# Fitting a minibinder to Protein ninG

The starting design is a 70-residue minibinder with three helices, modelled against Protein ninG, or possibly one domain of it.

Target: MGYYDRFNKGGKKPKHQRSEKQKWVDKLDRLMSVYIRMRDSREFHYKYFRCISCGRILPIDQADNGHYCGRTHMSLRFDTRNQNAECKRCNRFSSDHLIGYRKNLVMKLGRLAYLQKHPHIPLDMDEVKRLGEQQVDLLEVMKHQAKNWSVFELQELYKYYAALILKMNEEKDNE

Starting binder: MDEDGHVVISPKELKHMVRRAAARSPKAAERLSAFIKKNGIDLDNPTDKQRDELVVFIQVLYYLKLYSEE

Predicted structure:
């Protein structure tokens, strides 16, 4: 789109210069990648993860922070339901990786929602799937909402998730 | 690890995962004990299905703690 070109009166816009906001978006992206990869390896003592797309258990150095709804959807870019550990093969080299991603995300969010409401071991996997479909459908609706992040909001999220990373690093070091 | 880097969780590692998950709270320990008993899981010789389902259950216990923000 030529929007900037239309409003530049005396010269070229620097194409590679990042705004302060974009610098914080990039910084928060990197922090969230650390957080999600730790969150999704916590049960393996931070050694392995289960890929959300293919379901394989892999060493943690194979993990990316995979987004269900792409990072262009700013309303969900930092939403932890939308971010899950995904192996580099699926995230970078599979054009249809979101099929498996969605299937497994439905079951992940469904199990979570089910066990929050039903503390007993669930036997009703149809209800788990139904709850998970509702959760993923909510993400699909939310992705269309506009979100204009301020630098302040990004900094507050950064502080919040940095504290969670610190707690998990302490846990990793003491076990 | 195989040619594709796929990891199969050994019975030894599975026991460590159960121990760590149970240590997180008395409620987690109770849920894990009930799950293992109900499904007749022998941690020394689990079937592939039993291992995979137990790993998923342990993962959910970790997520419940995080989302409750305790």
């Amino acid at each position: 789109m030529g929007y900037y070109d239309r409003f530049n009166k005396g010269g070229k816009k620097p194409k590679h210069q990042r705004s302060e906001k974009q610098k914080w978006v990039d910084k928060l992206d990197r922090l969230m990648s650390v957080y999600i990869r730790m969150r999704d390896s916590r049960e393996f003592h931070y050694k392995y993860f289960r890929c959300i797309s293919c379901g394989r258990i892999l060493p943690i150095d194979q993990a990316d922070n995979g987004h269900y709804c792409g990072r262009t959807h700013m309303s969900l870019r930092f939403d932890t339901r939308n971010q899950n550990a995904e192996c580099k093969r699926c995230n970078r080299f599979s054009s249809d990786h979101l099929i498996g991603y969605r299937k497994n995300l439905v079951m992940k969010l469904g199990r979570l929602a089910y066990l929050q409401k039903h503390p007993h071991i669930p036997l009703d996997m149809d209800e788990v799937k139904r709850l998970g479909e509702q959760q993923v459908d909510l993400l699909e609706v939310m992705k269309h909402q506009a979100k204009n992040w301020s630098v302040f909001e990004l900094q507050e999220l950064y502080k919040y998730y940095a504290a969670l990373i610190l707690k998990m690093n302490e846990e990793k070091d003491n076990e | 690890m195989d040619e594709d880097g796929h990891v199969v969780i050994s019975p030894k590692e599975l026991k460590h995962m159960v121990r760590r998950a149970a240590a997180r709270s008395p409620k987690a320990a109770e849920r894990l004990s009930a799950f293992i008993k109900k499904n007749g899981i022998d941690l020394d010789n689990p079937t592939d299905k039993q291992r995979d389902e137990l790993v998923v259950f342990i993962q959910v216990l970790y997520y419940l703690k995080l989302y409750s923000e305790e």

Helix 3 supplies most of the interface. Its Q59, Y62 and Y63 face the target's charged stretch from R39 to E43, while V60 and L64 lie against a target helix around L115. Near the binder's N-terminus, V7 pairs backbone to backbone with target I57, and I9 rests on target F44.

None of these binders has been made or tested, so all structures and outcomes are computed. Each candidate is built from the best design so far, the incumbent, and compared with it. Swaps always name binder residues.

## Helix 3 and the charged stretch

Q: What does D52→T/Y62→E do?

A: It is predicted to weaken binding sharply. Originally D52 grazes target R50, and Y62 lies against target R42 and E43. The candidate cannot be placed reliably, so its contacts are unknown. A glutamate beside E43 might be repelled, though either swap could be responsible.

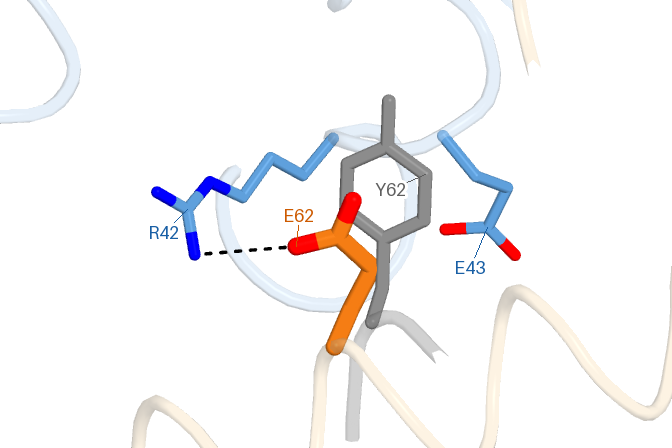
Y62→E beside target R42 and E43, with the old side chain gray, the new one orange and target residues blue. In every panel, a dashed line is a polar contact in that particular model; the description keeps to bonds found in a majority of the models.

Q: How does Y63→F/Y67→Q fare?

A: The ranking is essentially unchanged, and the incumbent stays. Phenylalanine keeps the ring's contacts with target R39, K108 and L112, but has no hydroxyl to hydrogen-bond to D40. Q67 bonds to target Q116, which the tyrosine only brushed. These changes may offset each other, or both may matter little.

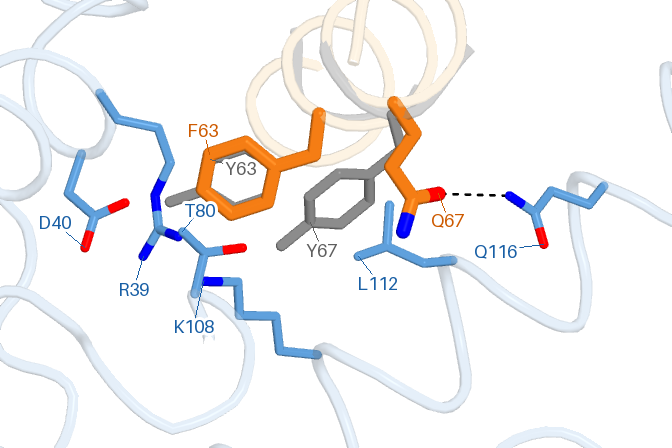
Y63→F/Y67→Q among target R39, D40, K108, L112 and Q116.

Q: What about Q59→R/Y63→R?

A: This candidate ranks far worse. The swaps replace Q59, which hydrogen-bonds to target E43, and the ring lying among target R39, K108 and L112. No dependable binding arrangement emerges. Adding positive charges near R39 and K108 is a plausible cause.

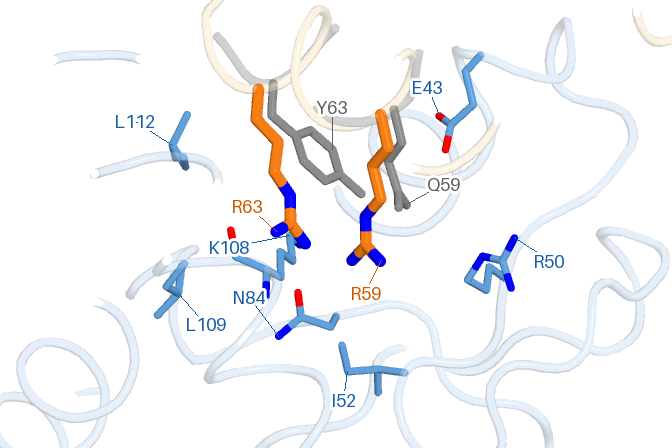
Q59→R/Y63→R laid onto the earlier design's pose, with target residues including E43, K108 and L112.

## The rim of the interface

Q: How does F57→R/E69→D compare?

A: The modelled interaction gets weaker. F57 sits against target I121, whereas arginine leans on target L115 and bonds to the backbone of P119 and I121. D69 gains a salt bridge to target K167, where E69 only skimmed Y160. However, binder F35 loses I121 and L64 loses target L112, suggesting that the polar gains fail to repay lost hydrophobic contact.

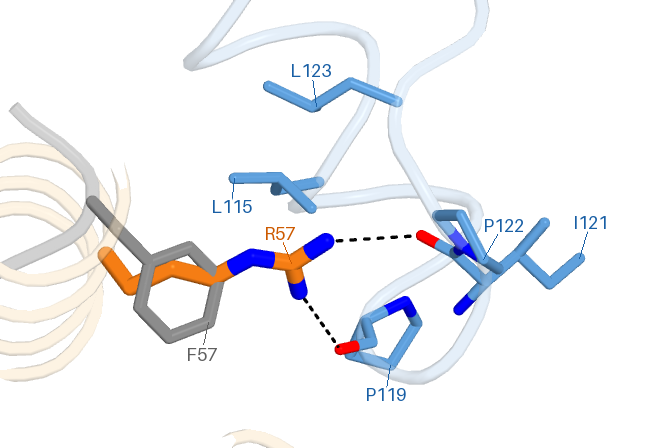
F57→R near target L115, P119 and I121.

Q: What happens with R20→K/Y63→F?

A: The predicted effect is strongly negative. K20 keeps arginine's contact with target H45 and adds E175, while F63 again gives up the bond to target D40. Binder V7 also loses target L58. Y63→F was tolerated earlier, so suspicion falls on lysine or the combination, but the contacts do not explain so large a drop.

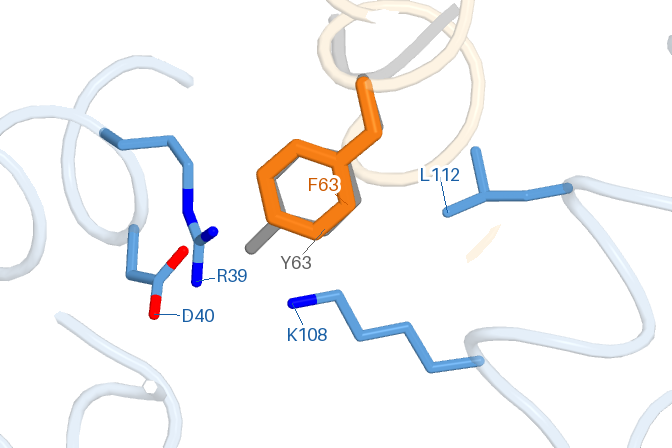
Y63→F beside target R39, D40, K108 and L112.

## Around target R42

Q: Where does Y62→V/L66→R land?

A: It ranks much worse. V62 still touches target R42 and E43, and its backbone now bonds to R42. Position 66 leaves target R39 for Q116, perhaps because one arginine repels another. Binder V60 loses target R111 and Y63 loses K108, hinting that helix 3 shifts.

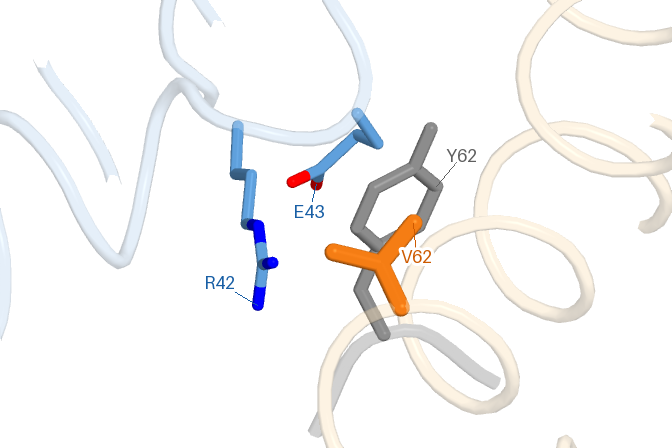
Y62→V against target R42 and E43.

Q: And R31→Q/Y62→L?

A: These swaps are predicted to weaken binding. Like valine, L62 keeps target R42 and E43 and adds a backbone bond to R42. Q31 bonds to the backbone of target P119, which arginine only grazed, while binder F35 loses target I121. With gains outnumbering losses, the contacts give no clear explanation.

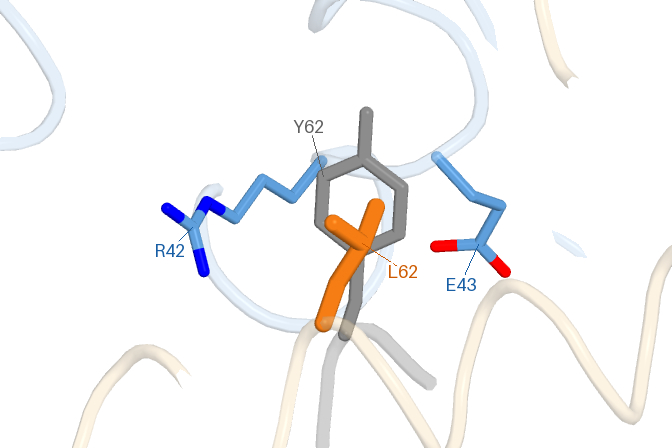
Y62→L against target R42 and E43.

## The middle of helix 3

Q: What comes of H16→R/V60→T?

A: The candidate ranks better and becomes the incumbent, carrying both swaps forward. Neither residue at 16 holds a lasting contact with the target. T60 touches target R111 and L115 as valine did, and binder L66 picks up target L164. Threonine keeps valine's shape while adding a hydroxyl, which may suit a partly charged site, but neither swap can be credited alone.

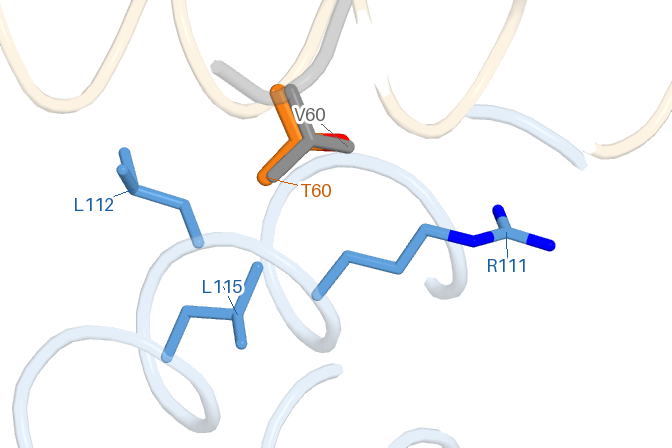
V60→T beside target R111, L112 and L115.

Q: What is the effect of F35→L/Q59→N?

A: The predicted effect is negative. L35 still touches target I121, and N59 retains the hydrogen bond to target E43, but binder L66 loses target L164. The smaller side chains may fit less snugly against the same partners.

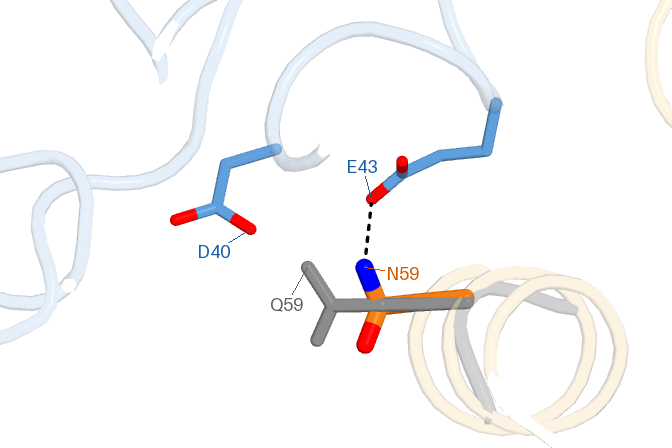
Q59→N near target D40 and E43.

## The surface around target F44

Q: How does I9→T/Y62→T perform?

A: It ranks about level, leaving the incumbent in place. T9 only skims target F44, where isoleucine made firm contact, and T62 trades the ring's packing for a hydrogen bond to target E43. The binder's N-terminal loop rearranges its contacts, with V8 reaching target F44 and Y48, which may compensate.

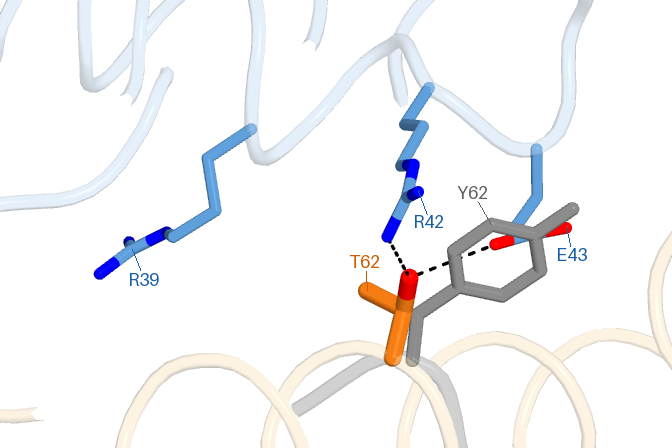
Y62→T near target R39, R42 and E43.

Q: What follows from V55→M/I58→H?

A: The modelled interaction gets much weaker. M55 keeps target F44 and extends to target I57. H58 bonds to target E43, which isoleucine hardly reached, while binder L66 loses target L164. The new side chains may crowd the site, although the contacts alone do not account for the fall.

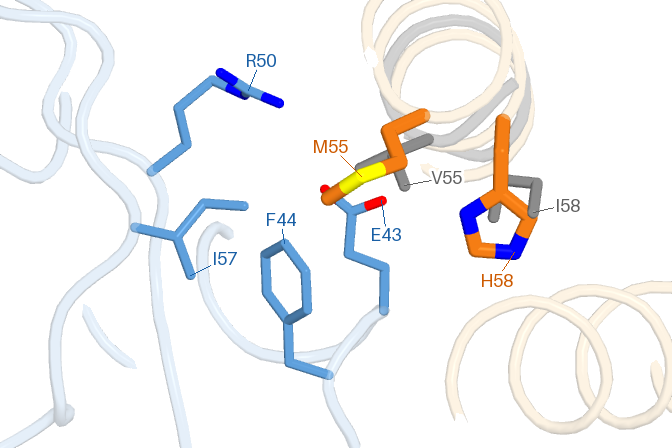
V55→M/I58→H among target E43, F44, R50 and I57.

Q: What does I9→A/F35→W bring?

A: It is predicted to weaken binding greatly. Alanine gives up isoleucine's hold on target F44. W35 touches target L123 instead of I121, and binder F57 loses I121 too. Disturbing both hydrophobic patches at once probably explains the cost.

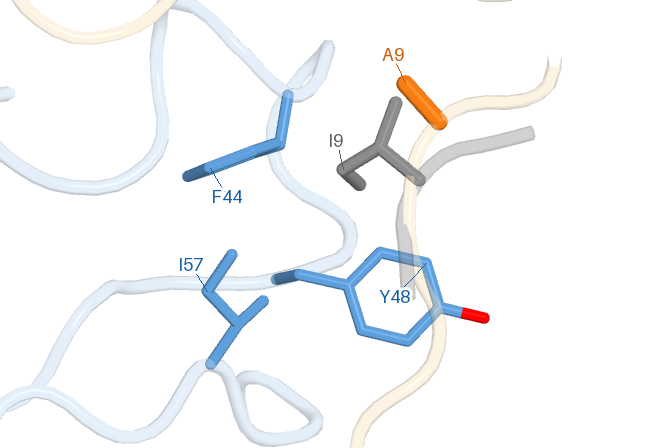
I9→A near target F44, Y48 and I57.

Q: How about R24→K/V55→I?

A: The modelled interaction gets stronger, and the new incumbent keeps both swaps. K24 retains the salt bridge to target E171 and adds one to E175, though it still sits near the positive R42. I55 touches target F44 as valine did, while binder F35 loses target I121. The added charge pairing or a fuller fit against F44 could explain the gain.

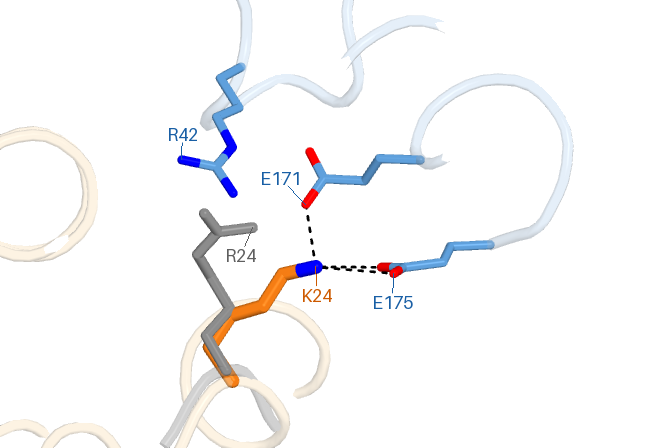
R24→K among target R42, E171 and E175.

## Along target R39 and K108

Q: What does Q59→M/L66→R change?

A: The predicted effect is heavily negative. Methionine stays against target E43 but loses glutamine's hydrogen bond. R66 abandons leucine's partners, target R39 and L164, and finds no stable replacement. Both candidates with R66 fall steeply, consistent with repulsion from R39, though neither isolates it.

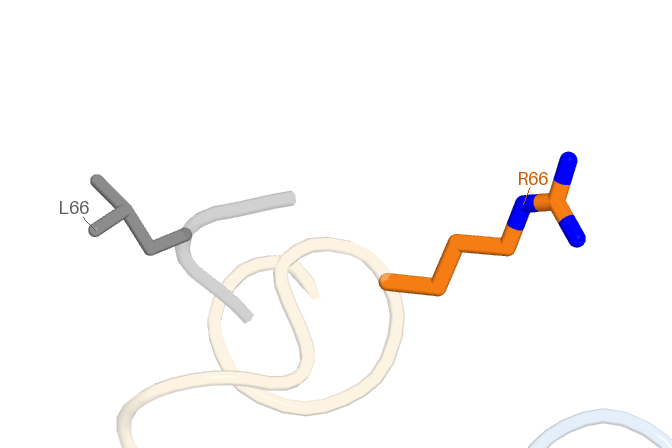
L66→R, with the old binder laid onto the new pose and no target residue near enough to draw.

Q: Where does H6→S/Y63→L leave things?

A: This pair is predicted to strengthen binding, and both swaps enter the incumbent. S6 keeps histidine's contact with target R56. L63 still lies against target R39 and K108, but drops L112 and the hydrogen bonds that tyrosine makes to D40 and K108 in the previous incumbent. Those bonds appear dispensable, and leucine may suit the hydrocarbon stems of arginine and lysine. The contacts do not show where the gain arises.

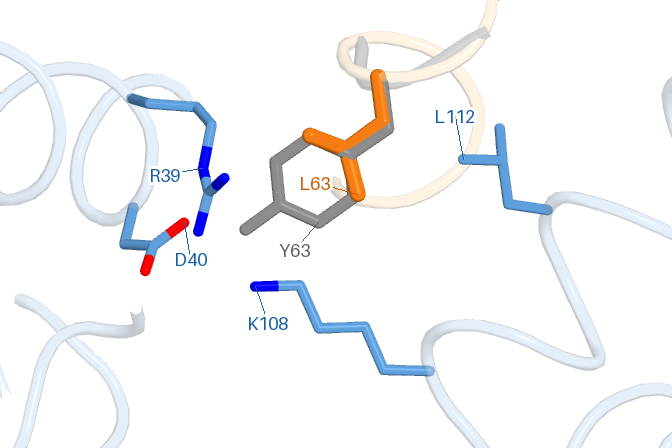
Y63→L among target R39, D40, K108 and L112.

Q: What is the outcome of L66→I/E70→D?

A: The predicted effect is neutral, so neither swap is kept. I66 only grazes target R39 and loses leucine's contact with L164. D70 stays against target Y160 and adds a hydrogen bond to it, possibly balancing the looser packing.

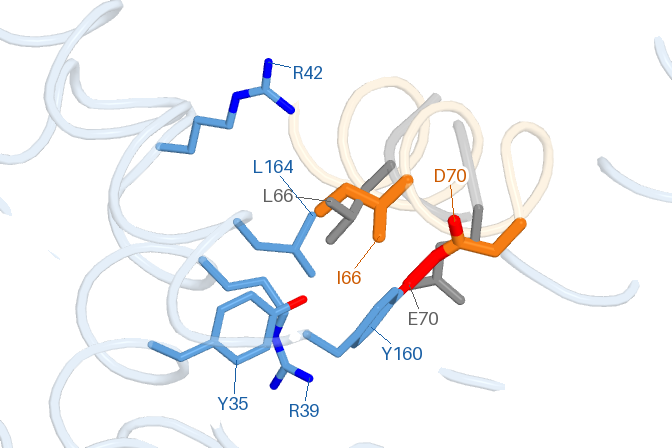
L66→I/E70→D near target Y35, R39, R42, Y160 and L164.

Q: What does R20→T/Q59→E do?

A: The ranking hardly moves, and the incumbent holds. T20 keeps arginine's contact with target H45, adds a hydrogen bond to it and reaches E175. E59 exchanges the bond to target E43 for a salt bridge with K108, but sits near the negative D40 and E43. Attraction and repulsion may roughly cancel.

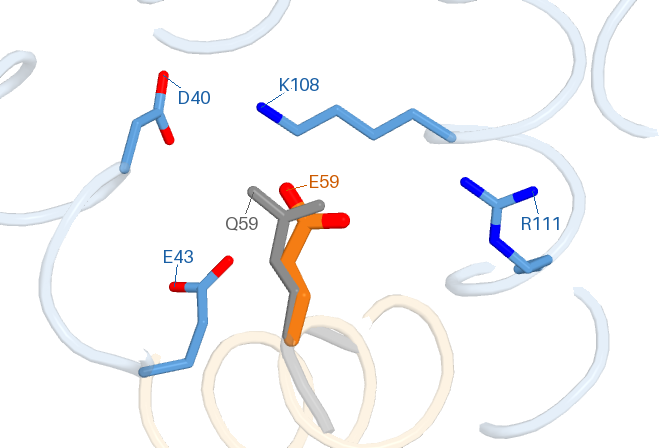
Q59→E among target D40, E43, K108 and R111.

## What ninG wants from a binder

The best design carries H6→S/H16→R/R24→K/V55→I/V60→T/Y63→L. It ranks far better than the start, and its interface is predicted with confidence.

Final binder: MDEDGSVVISPKELKRMVRRAAAKSPKAAERLSAFIKKNGIDLDNPTDKQRDELIVFIQTLYLLKLYSEE

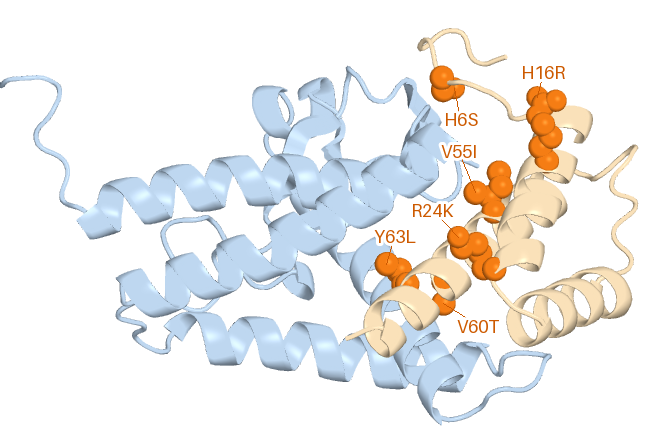
The final complex, with the target pale blue, the binder pale orange and side chains that differ from the start as orange spheres.

Every swap came with a partner, so preferences at single positions are inferences. The predictions favor hydrophobic side chains at binder positions 9 and 55 against target F44, and at 57 against target I121, with V7 paired to the target's strand. Along helix 3, they favor threonine at 60 and leucines at 63, 64 and 66, facing target R39, K108, L112, L115 and L164.

Among the polar contacts, the predictions favor glutamine at binder position 59 bonding to target E43, and lysine at 24 pairing with target E171 and E175. Position 62 accepts tyrosine or, in one pairing, threonine, while candidates with glutamate, valine or leucine there rank worse.

The predictions argue against arginine at binder positions 57, 59, 63 or 66, against alanine at 9 with tryptophan at 35, and against methionine at 55 with histidine at 58. Extra hydrogen bonds alone do not reliably improve the ranking, and the favored swaps mostly keep existing partners while adjusting side-chain size or polarity.